# Minibinder against the Flavobacterium DUF6913 domain-containing protein

Target, the DUF6913 domain-containing protein: MFLNYFKNLLLKYTLRNKWQDVSSLSGTNAICSVGLLIDETNFFEKEQLIKELISNGLSANSVSILVYRETIDKKEVYSQYTFNSSILDWKGTIGDAVVTEFIQTEFDLLVSYYEIEKAILLLITNNSKAKFKVGLSSIDKRFNHLTITTRISNYSIFAHELFKYLKILNKIEL

Starting design, a 67-residue minibinder: MIKKQIFLPGNYIAHIEADPETGRVTITFEDLDTDEIKVKLNILELTYDAEDDSYYVYIGDKKYKIQ

Computed backbone of the complex, before any changes:
Amino acid sequence: MFLNYFKNLLLKYTLRNKWQDVSSLSGTNAICSVGLLIDETNFFEKEQLIKELISNGLSANSVSILVYRETIDKKEVYSQYTFNSSILDWKGTIGDAVVTEFIQTEFDLLVSYYEIEKAILLLITNNSKAKFKVGLSSIDKRFNHLTITTRISNYSIFAHELFKYLKILNKIEL
Amino acid sequence: MIKKQIFLPGNYIAHIEADPETGRVTITFEDLDTDEIKVKLNILELTYDAEDDSYYVYIGDKKYKIQ
Repeated sequence: MFLNYFKNLLLKYTLRNKWQDVSSLSGTNAICSVGLLIDETNFFEKEQLIKELISNGLSANSVSILVYRETIDKKEVYSQYTFNSSILDWKGTIGDAVVTEFIQTEFDLLVSYYEIEKAILLLITNNSKAKFKVGLSSIDKRFNHLTITTRISNYSIFAHELFKYLKILNKIEL
Repeated sequence: MIKKQIFLPGNYIAHIEADPETGRVTITFEDLDTDEIKVKLNILELTYDAEDDSYYVYIGDKKYKIQ
């Protein structure tokens, strides 16, 4: 009885001292900088997703985009920076300067648009310095603050739900 | 484990599950217009107020008492 009471008091004190107030993350301004990480292996409507996000309120100039493909054709010109698992060594270290800079950027929002857990994608999402992380519900909940349940092909539903709940969470102005 | 339902403006219900031992909070949002649950918030943000011995969760800028 007494030992359990004392243990509960210590836990409550530790929790209060260890947590950051979510309201401090919302500040006075909404989302100004956005990272977008897309797996294009089985998703071919990347440009439409980008358009949906911009139409809902993101500035095209404020979005940084990385695209994952399993196979990179060295002769092909890609519209966004494109990478595969070859940038990840056996120790779990990323050896790509562009991807490393993306991880170190404190985006207001990171959108991790992939539905399959791949080591390089999980590592980028996990190590990102982004203030708020959003992804699909098929990905382990520990990687994102917000998860949206939809198929990767349903980018319009994803964008609609994302902005609806960003407003509810006071991350964007109405 | 604390479980609480909070009605939100715009016809939503927040289904809150909080663990006082870990401080982990999960919120599942139900849209009452569509009867759909599509969105989950996974946060580590259980706030304890020693003066009233109560637990709170923030949703946006607003604080909600859950126990």

The structures and effects described here were all computed: each effect rests on how a structure prediction model rated the interface, and nothing was measured.

## K40R and N42H

The first round changed two neighbours on the binder's strand 4. Lys40 paired backbone to backbone with the target's Thr147, and its side chain had no listed contact. Asn42 paired the same way with target His145 and also lay against target Lys141. The two substitutions together were predicted to be helpful, and both were carried forward as the current lead.

Arg40 and His42 kept all of these contacts. Elsewhere, binder Arg24 now packed on target Trp19 and binder Ile43 on target Val22. That extra packing may account for the gain, but the round doesn't show which substitution brought it about.

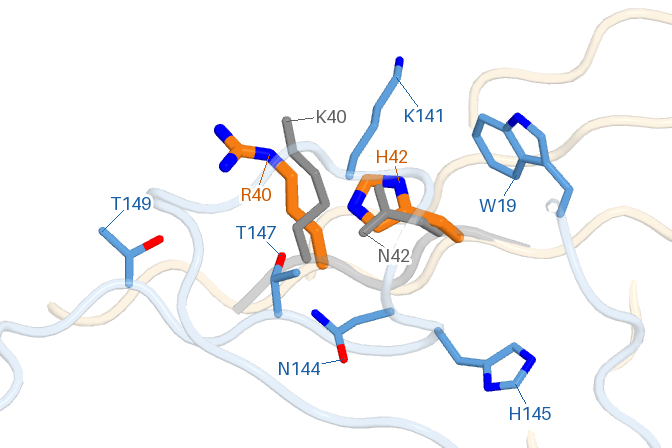
K40R and N42H, with the old side chains in gray, the new ones in orange and target residues including Lys141, His145 and Thr147 in blue. Here and below, any dashes link polar atoms that lie close in one sampled model; the text follows the consensus of the predictions, so the two can differ.

## F29W and D61L

Phe29, on strand 3 of the binder, packed against target Tyr165. Asp61, in a loop, made only slight contact with target Asn170. This round gave Phe29 a larger aromatic ring and replaced the charge at 61 with a greasy side chain.

Predicted affinity decreased sharply, and the current lead stayed as it was. The model no longer placed the binder with any confidence, so there are no new contacts to read. Tryptophan may have been too bulky beside Tyr165, but D61L could equally be to blame.

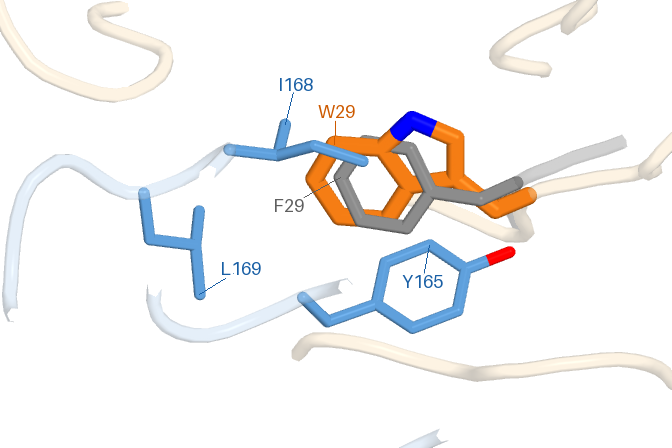
F29W beside target residues Tyr165, Ile168 and Leu169.

## Y12D, R40L and E45Q

Tyr12, on strand 2, lay across target residues Lys164, Tyr165 and Ile168. Arg40 held its backbone pairing with target Thr147, and Glu45, in a loop, had no steady partner on the target. The round put a small acid at 12, a greasy leucine at 40 and an uncharged glutamine at 45.

The set was predicted to be very harmful and was dropped. Again the model gave no reliable placement. The likeliest contributor is Y12D, since aspartate can't replace the broad aromatic surface that covered Tyr165 and Ile168, though the three substitutions were never separated.

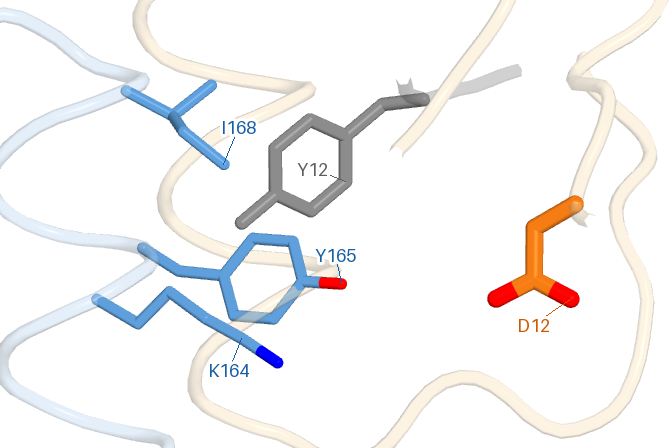
Y12D laid onto the earlier design's pose, near target residues Lys164, Tyr165 and Ile168.

## D31L, H42R and D61E

Asp31, on strand 3, formed a salt bridge with target Lys164. His42 packed on target Lys141 while pairing through its backbone with target His145, and Asp61 sat loosely near target Asn170. Leucine replaced the first, arginine the second and glutamate the third.

A large drop in predicted affinity followed, and the current lead was kept. With no trustworthy pose, only the chemistry offers a clue: D31L removed the negative partner of Lys164, while H42R brought a positive charge towards Lys141. Either could have hurt, and the round can't tell them apart.

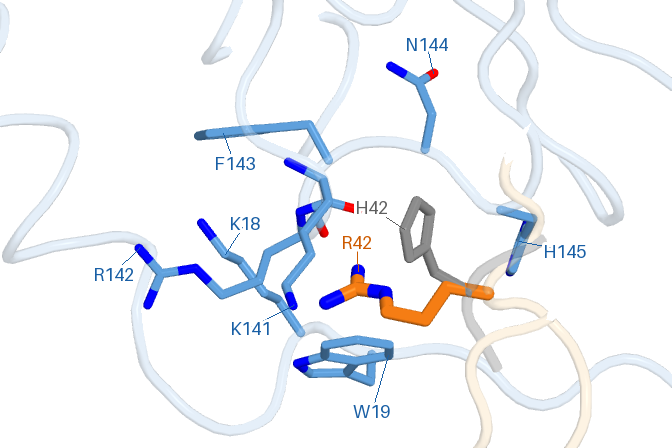
H42R laid onto the earlier design's pose, near target residues Trp19, Lys141 and His145.

## H42L and I43Q

This round returned to His42, with its contacts to target Lys141 and His145, and to its neighbour Ile43, which packed on target Val22. The first became greasy and the second polar.

The pair was predicted to be very harmful, so neither substitution was kept. Leu42 retained the backbone pairing with His145 but lost the packing on Lys141, and Gln43 only grazed target Leu25. Binder Arg24 left target Trp19 for a salt bridge with target Asp21, and binder Leu41 lost its packing on target Leu146. A polar side chain at 43 probably suited greasy Val22 poorly, though H42L may have contributed as much.

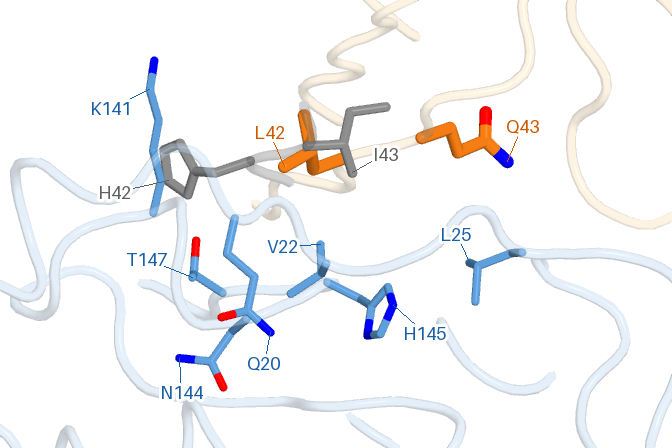
H42L and I43Q, with target residues Val22, Leu25, Lys141 and His145.

## Y12L and D31S

Here Tyr12, resting on target Lys164, Tyr165 and Ile168, became leucine, and Asp31, the salt-bridge partner of target Lys164, became serine.

Together the two were predicted to be harmless, with no real change in either direction; the current lead was retained. Leu12 still packed on Tyr165 and Ile168, while Ser31 made only marginal contact with Lys164. A greasy side chain at 12 may be enough to cover this patch, and the salt bridge seems less essential than it looks.

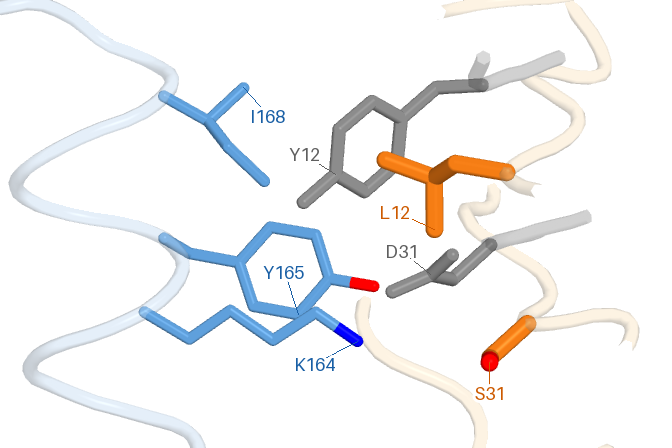
Y12L and D31S, with target residues Lys164, Tyr165 and Ile168.

## L41K and E45V

Leu41, on strand 4, was buried against target residues Phe132, Leu146 and Leu169. Glu45 still had no steady contact. The round placed a charged lysine at 41 and a greasy valine at 45.

Predicted affinity fell heavily, and the current lead stood. The binder could no longer be placed with confidence. A charged side chain facing three greasy target residues is a plausible cause, but E45V was changed at the same time.

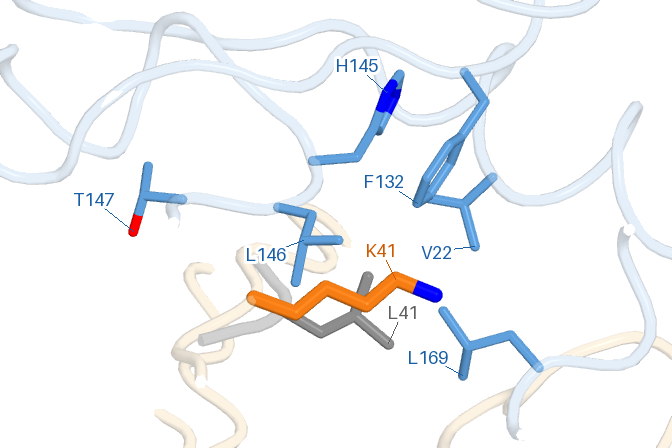
L41K near target residues Phe132, Leu146 and Leu169.

## R40Q

This was a single substitution. Arg40, introduced in the first round, paired through its backbone with target Thr147, with no contact listed for its side chain. Glutamine is shorter and uncharged.

R40Q was predicted to be helpful and became part of the current lead. The backbone pairing was unchanged, and binder His42 now also packed on Thr147. That one added contact hardly explains the gain; losing a positive charge may have helped, but the contacts don't show how.

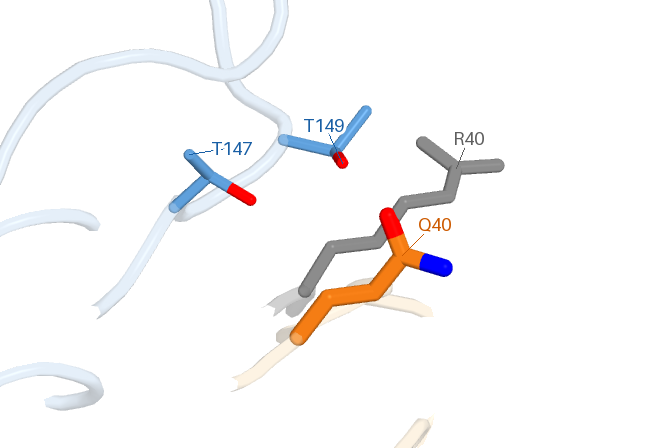
R40Q, with target residues Thr147 and Thr149.

## D35N

Asp35, in the loop before strand 4, sat close to target Glu161, which has the same negative charge. Asparagine is nearly the same size but neutral.

The substitution was predicted to be harmless, making no clear difference, and was not carried forward. Asn35 had no steady contact. Binder Glu36 now came close to Glu161 instead, binder Lys38 packed on that residue, and binder Ile37 lost its packing on target Ile157 and Glu161. Any relief at 35 may simply have been offset by these shifts.

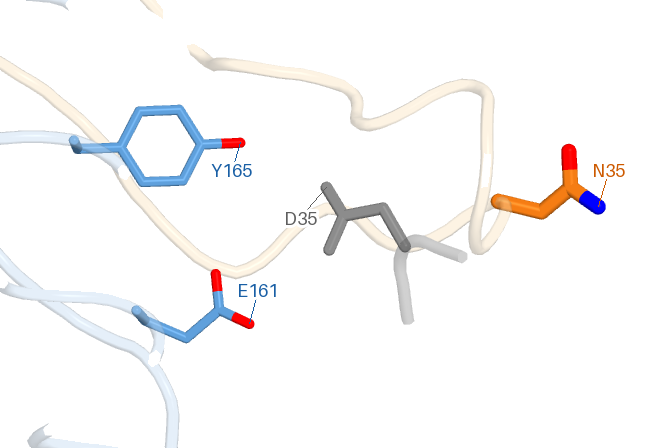
D35N, with target residues Glu161 and Tyr165.

## R24N, I37V and L44N

Arg24, on strand 3, packed on target Trp19. Ile37, in a loop, packed on target Ile157 and Glu161, and Leu44, on strand 4, had slight contact with target Trp19 and Asp21. The round shortened all three side chains, making 24 neutral and 44 polar.

Predicted affinity increased, and all three substitutions joined the current lead. Asn24 still packed on Trp19, Val37 kept Glu161 but not Ile157, and Asn44 merely brushed target Val22. Since the listed contacts grew no richer, they don't explain the improvement, and credit can't be divided among the three.

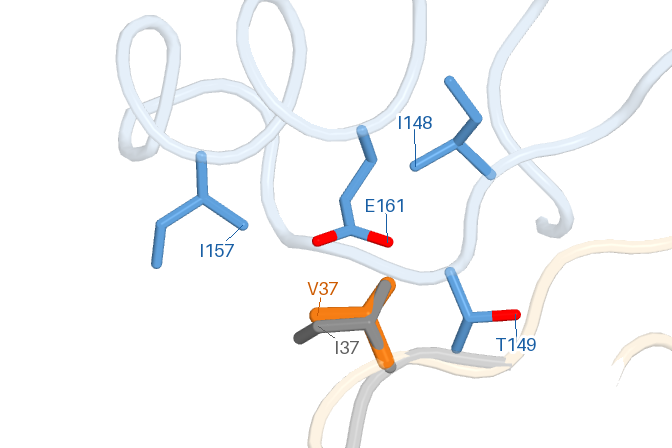
I37V, with target residues Ile148, Ile157 and Glu161.

## E45V

E45V now came alone. In the current lead, Glu45 lightly touched target residues Val22, Leu25 and Ser26.

The substitution was predicted to be harmful, and glutamate stayed. Oddly, Val45 packed on Val22, a greasy match that looks favourable by itself. The contacts therefore don't account for the loss; a contact gained is not always affinity gained, even in prediction.

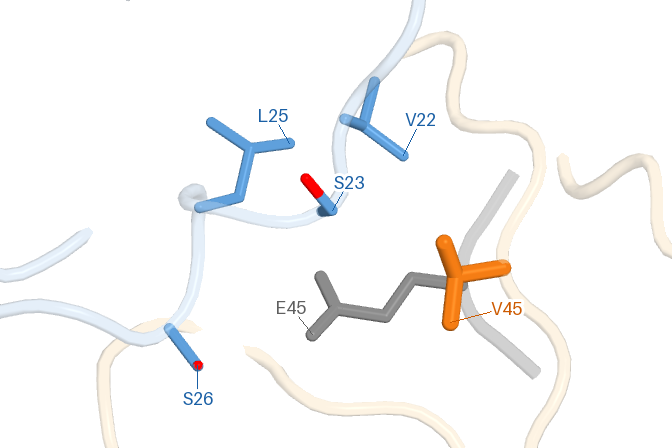
E45V, with target residues Val22, Leu25 and Ser26.

## V37Y, V39M and I59M

Val37 packed on target Glu161. Val39, on strand 4, sat against target Leu146, Ile148 and Tyr165, and Ile59, on strand 6, lightly touched target Ile168 and Leu169. All three received larger side chains.

The set was predicted to be harmful, and the current lead was kept. Tyr37 only grazed target Thr149, Met39 moved its packing to target Lys164 and Tyr165, and Met59 barely reached Leu169. Binder Tyr12 lost Lys164 and Tyr165, and binder Lys38 lost a backbone hydrogen bond to Thr149. The added bulk probably disturbed a close fit, but its source among the three is unknown.

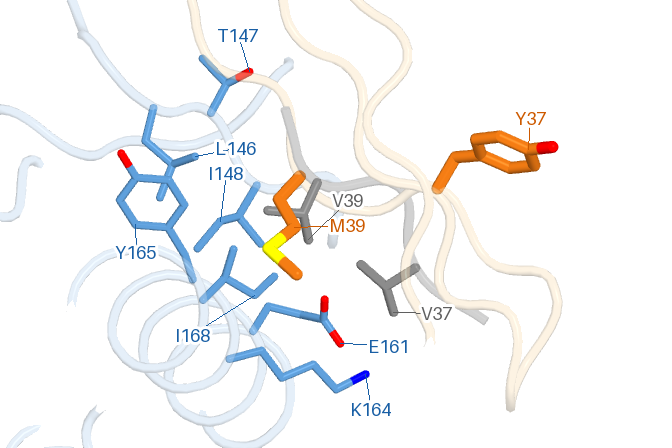
V37Y and V39M, with target residues Leu146, Ile148, Glu161 and Tyr165.

## H42Q

By this point His42 packed on target Lys141 and Thr147, hydrogen-bonded to Thr147 and paired through its backbone with target His145. Glutamine, also polar, replaced it.

H42Q was predicted to be harmless: predicted affinity was essentially level, and histidine remained. Gln42 preserved those contacts, packed additionally on target Trp19 and His145, and its side chain hydrogen-bonded to the backbone of target Asn144. The likely reading is that a neutral polar side chain suits this spot, although the extra contacts brought no predicted benefit.

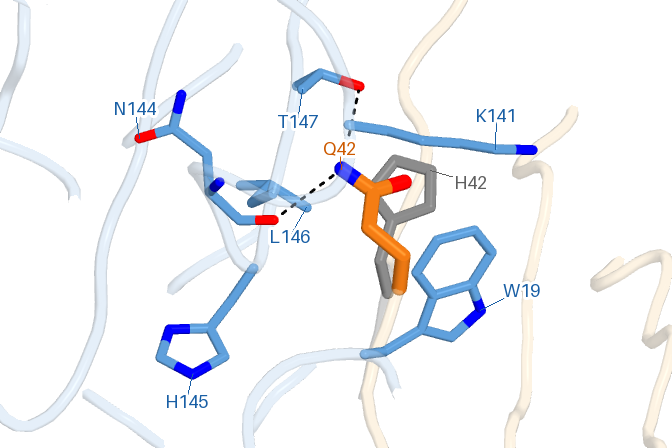
H42Q, with target residues Trp19, Lys141, Asn144 and Thr147.

## Q40A and E45I

Gln40 kept its backbone pairing with target Thr147, and Glu45 its light touch on target Val22, Leu25 and Ser26. Alanine and isoleucine took their places.

This pair was predicted to be very harmful and went no further. Ala40 held the same backbone pairing, and Ile45 packed on Leu25, while binder Val37 lost target Glu161. Preserved pairing at 40 clearly wasn't sufficient. Swapping glutamate for a greasy residue had already looked unfavourable at 45, so E45I may share the blame with Q40A.

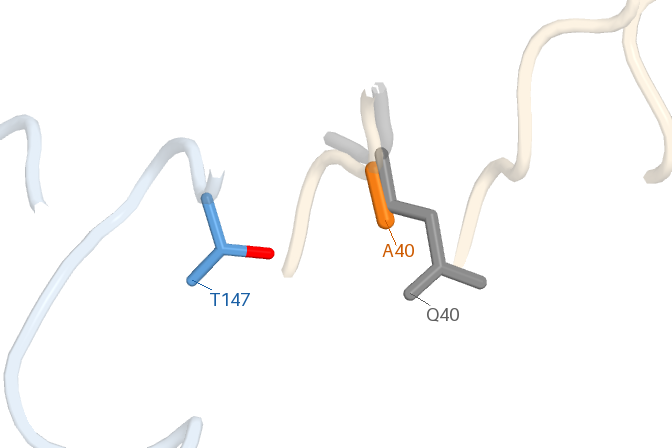
Q40A beside target residue Thr147.

## F29L and V39I

Phe29 packed on target Tyr165, and Val39 on target Leu146, Ile148 and Tyr165. Leucine removed the aromatic ring at 29, and isoleucine made 39 slightly larger.

Predicted affinity decreased greatly, leaving the current lead in place. Leu29 still packed on Tyr165, and Ile39 exchanged Ile148 for target Glu161. Binder Tyr12 lost Tyr165, and binder Lys38 lost a backbone hydrogen bond to target Thr149. Loss of aromatic surface at 29 may matter, but V39I is an equally open explanation.

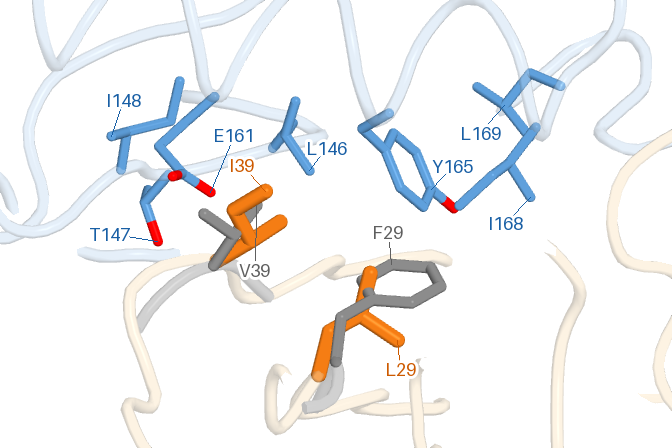
F29L and V39I, with target residues Leu146, Ile148, Glu161 and Tyr165.

## V39F, E45R and I59V

Val39 faced the same three greasy or aromatic target residues, Glu45 lightly touched Val22, Leu25 and Ser26, and Ile59 brushed Ile168 and Leu169. The round brought a large ring to 39, reversed the charge at 45 and trimmed 59.

The combination was predicted to be very harmful and was discarded. The binder shifted on the target: Phe39 kept Leu146 and Tyr165 but not Ile148, Arg45 packed on target His145, and binder Tyr12 lost Lys164 and Tyr165. Phenylalanine may be too large for the space at 39, though the other two changes cloud the matter.

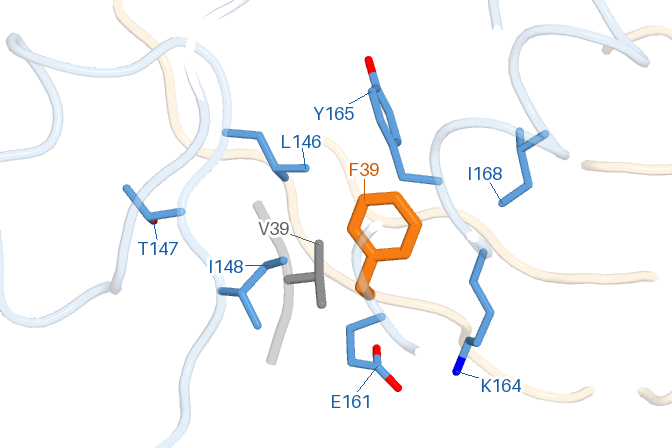
V39F, with target residues Leu146, Ile148, Lys164 and Tyr165.

## Y12F

Tyr12 packed on target Lys164, Tyr165 and Ile168. This lone substitution removed only its hydroxyl group.

Y12F was predicted to be harmless, with no meaningful change, and tyrosine was kept. Phe12 packed on the same three residues, suggesting that the ring matters here more than the hydroxyl.

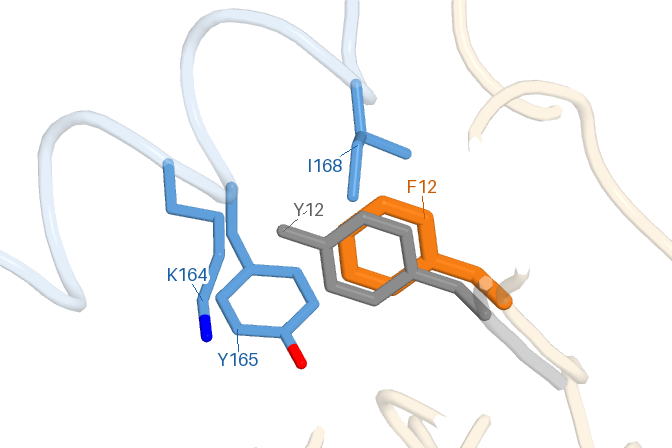
Y12F, with target residues Lys164, Tyr165 and Ile168.

## The final design

The best design overall was the lead set by R24N, I37V and L44N. It differs from the start by those three substitutions plus K40Q and N42H, and its predicted affinity is much higher than the starting design's.

Final design: MIKKQIFLPGNYIAHIEADPETGNVTITFEDLDTDEVKVQLHINELTYDAEDDSYYVYIGDKKYKIQ

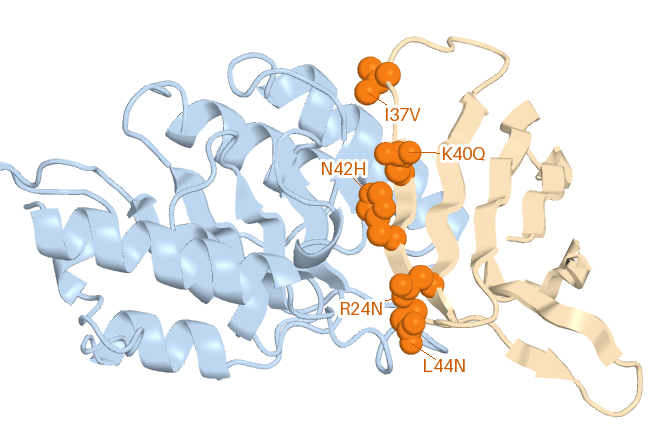
The whole final complex, with the target in pale blue, the binder in pale orange and the side chains that differ from the start as orange spheres.

## What this target wants from a binder

The predictions favor a strand, binder residues 38 to 42, that pairs with the target's backbone around His145, Thr147 and Thr149. Pairing alone is not enough, because it survived in several designs that fared badly.

Along that strand, greasy side chains should face the target's greasy patch. Leu41 covers Phe132, Leu146 and Leu169, and lysine there came with a heavy loss. Val39 appears to fit closely: methionine, isoleucine and phenylalanine all appeared in losing sets, though never alone. Ile43 suits Val22 better than glutamine seemed to, with the same doubt.

Between them, neutral polar residues look best. Glutamine at 40 was favored over arginine in a direct comparison, while leucine and alanine appeared only in losing sets. At 42, histidine and glutamine were equivalent; leucine and arginine fared badly in company.

Around Tyr165 and Ile168, position 12 wants a broad greasy or aromatic surface. Tyrosine and phenylalanine did equally well, leucine was tolerated alongside D31S, and aspartate is best avoided. Phe29 is worth keeping, although neither replacement was tested alone. Asp31 can bridge to Lys164, but serine was tolerated with Y12L, so the charge seems optional.

At 45, glutamate is the safest choice: valine alone was predicted to be harmful, and every other replacement sat in a losing set. Asn24, Val37 and Asn44 are favored only as a group, and positions 59 and 61 remain unresolved.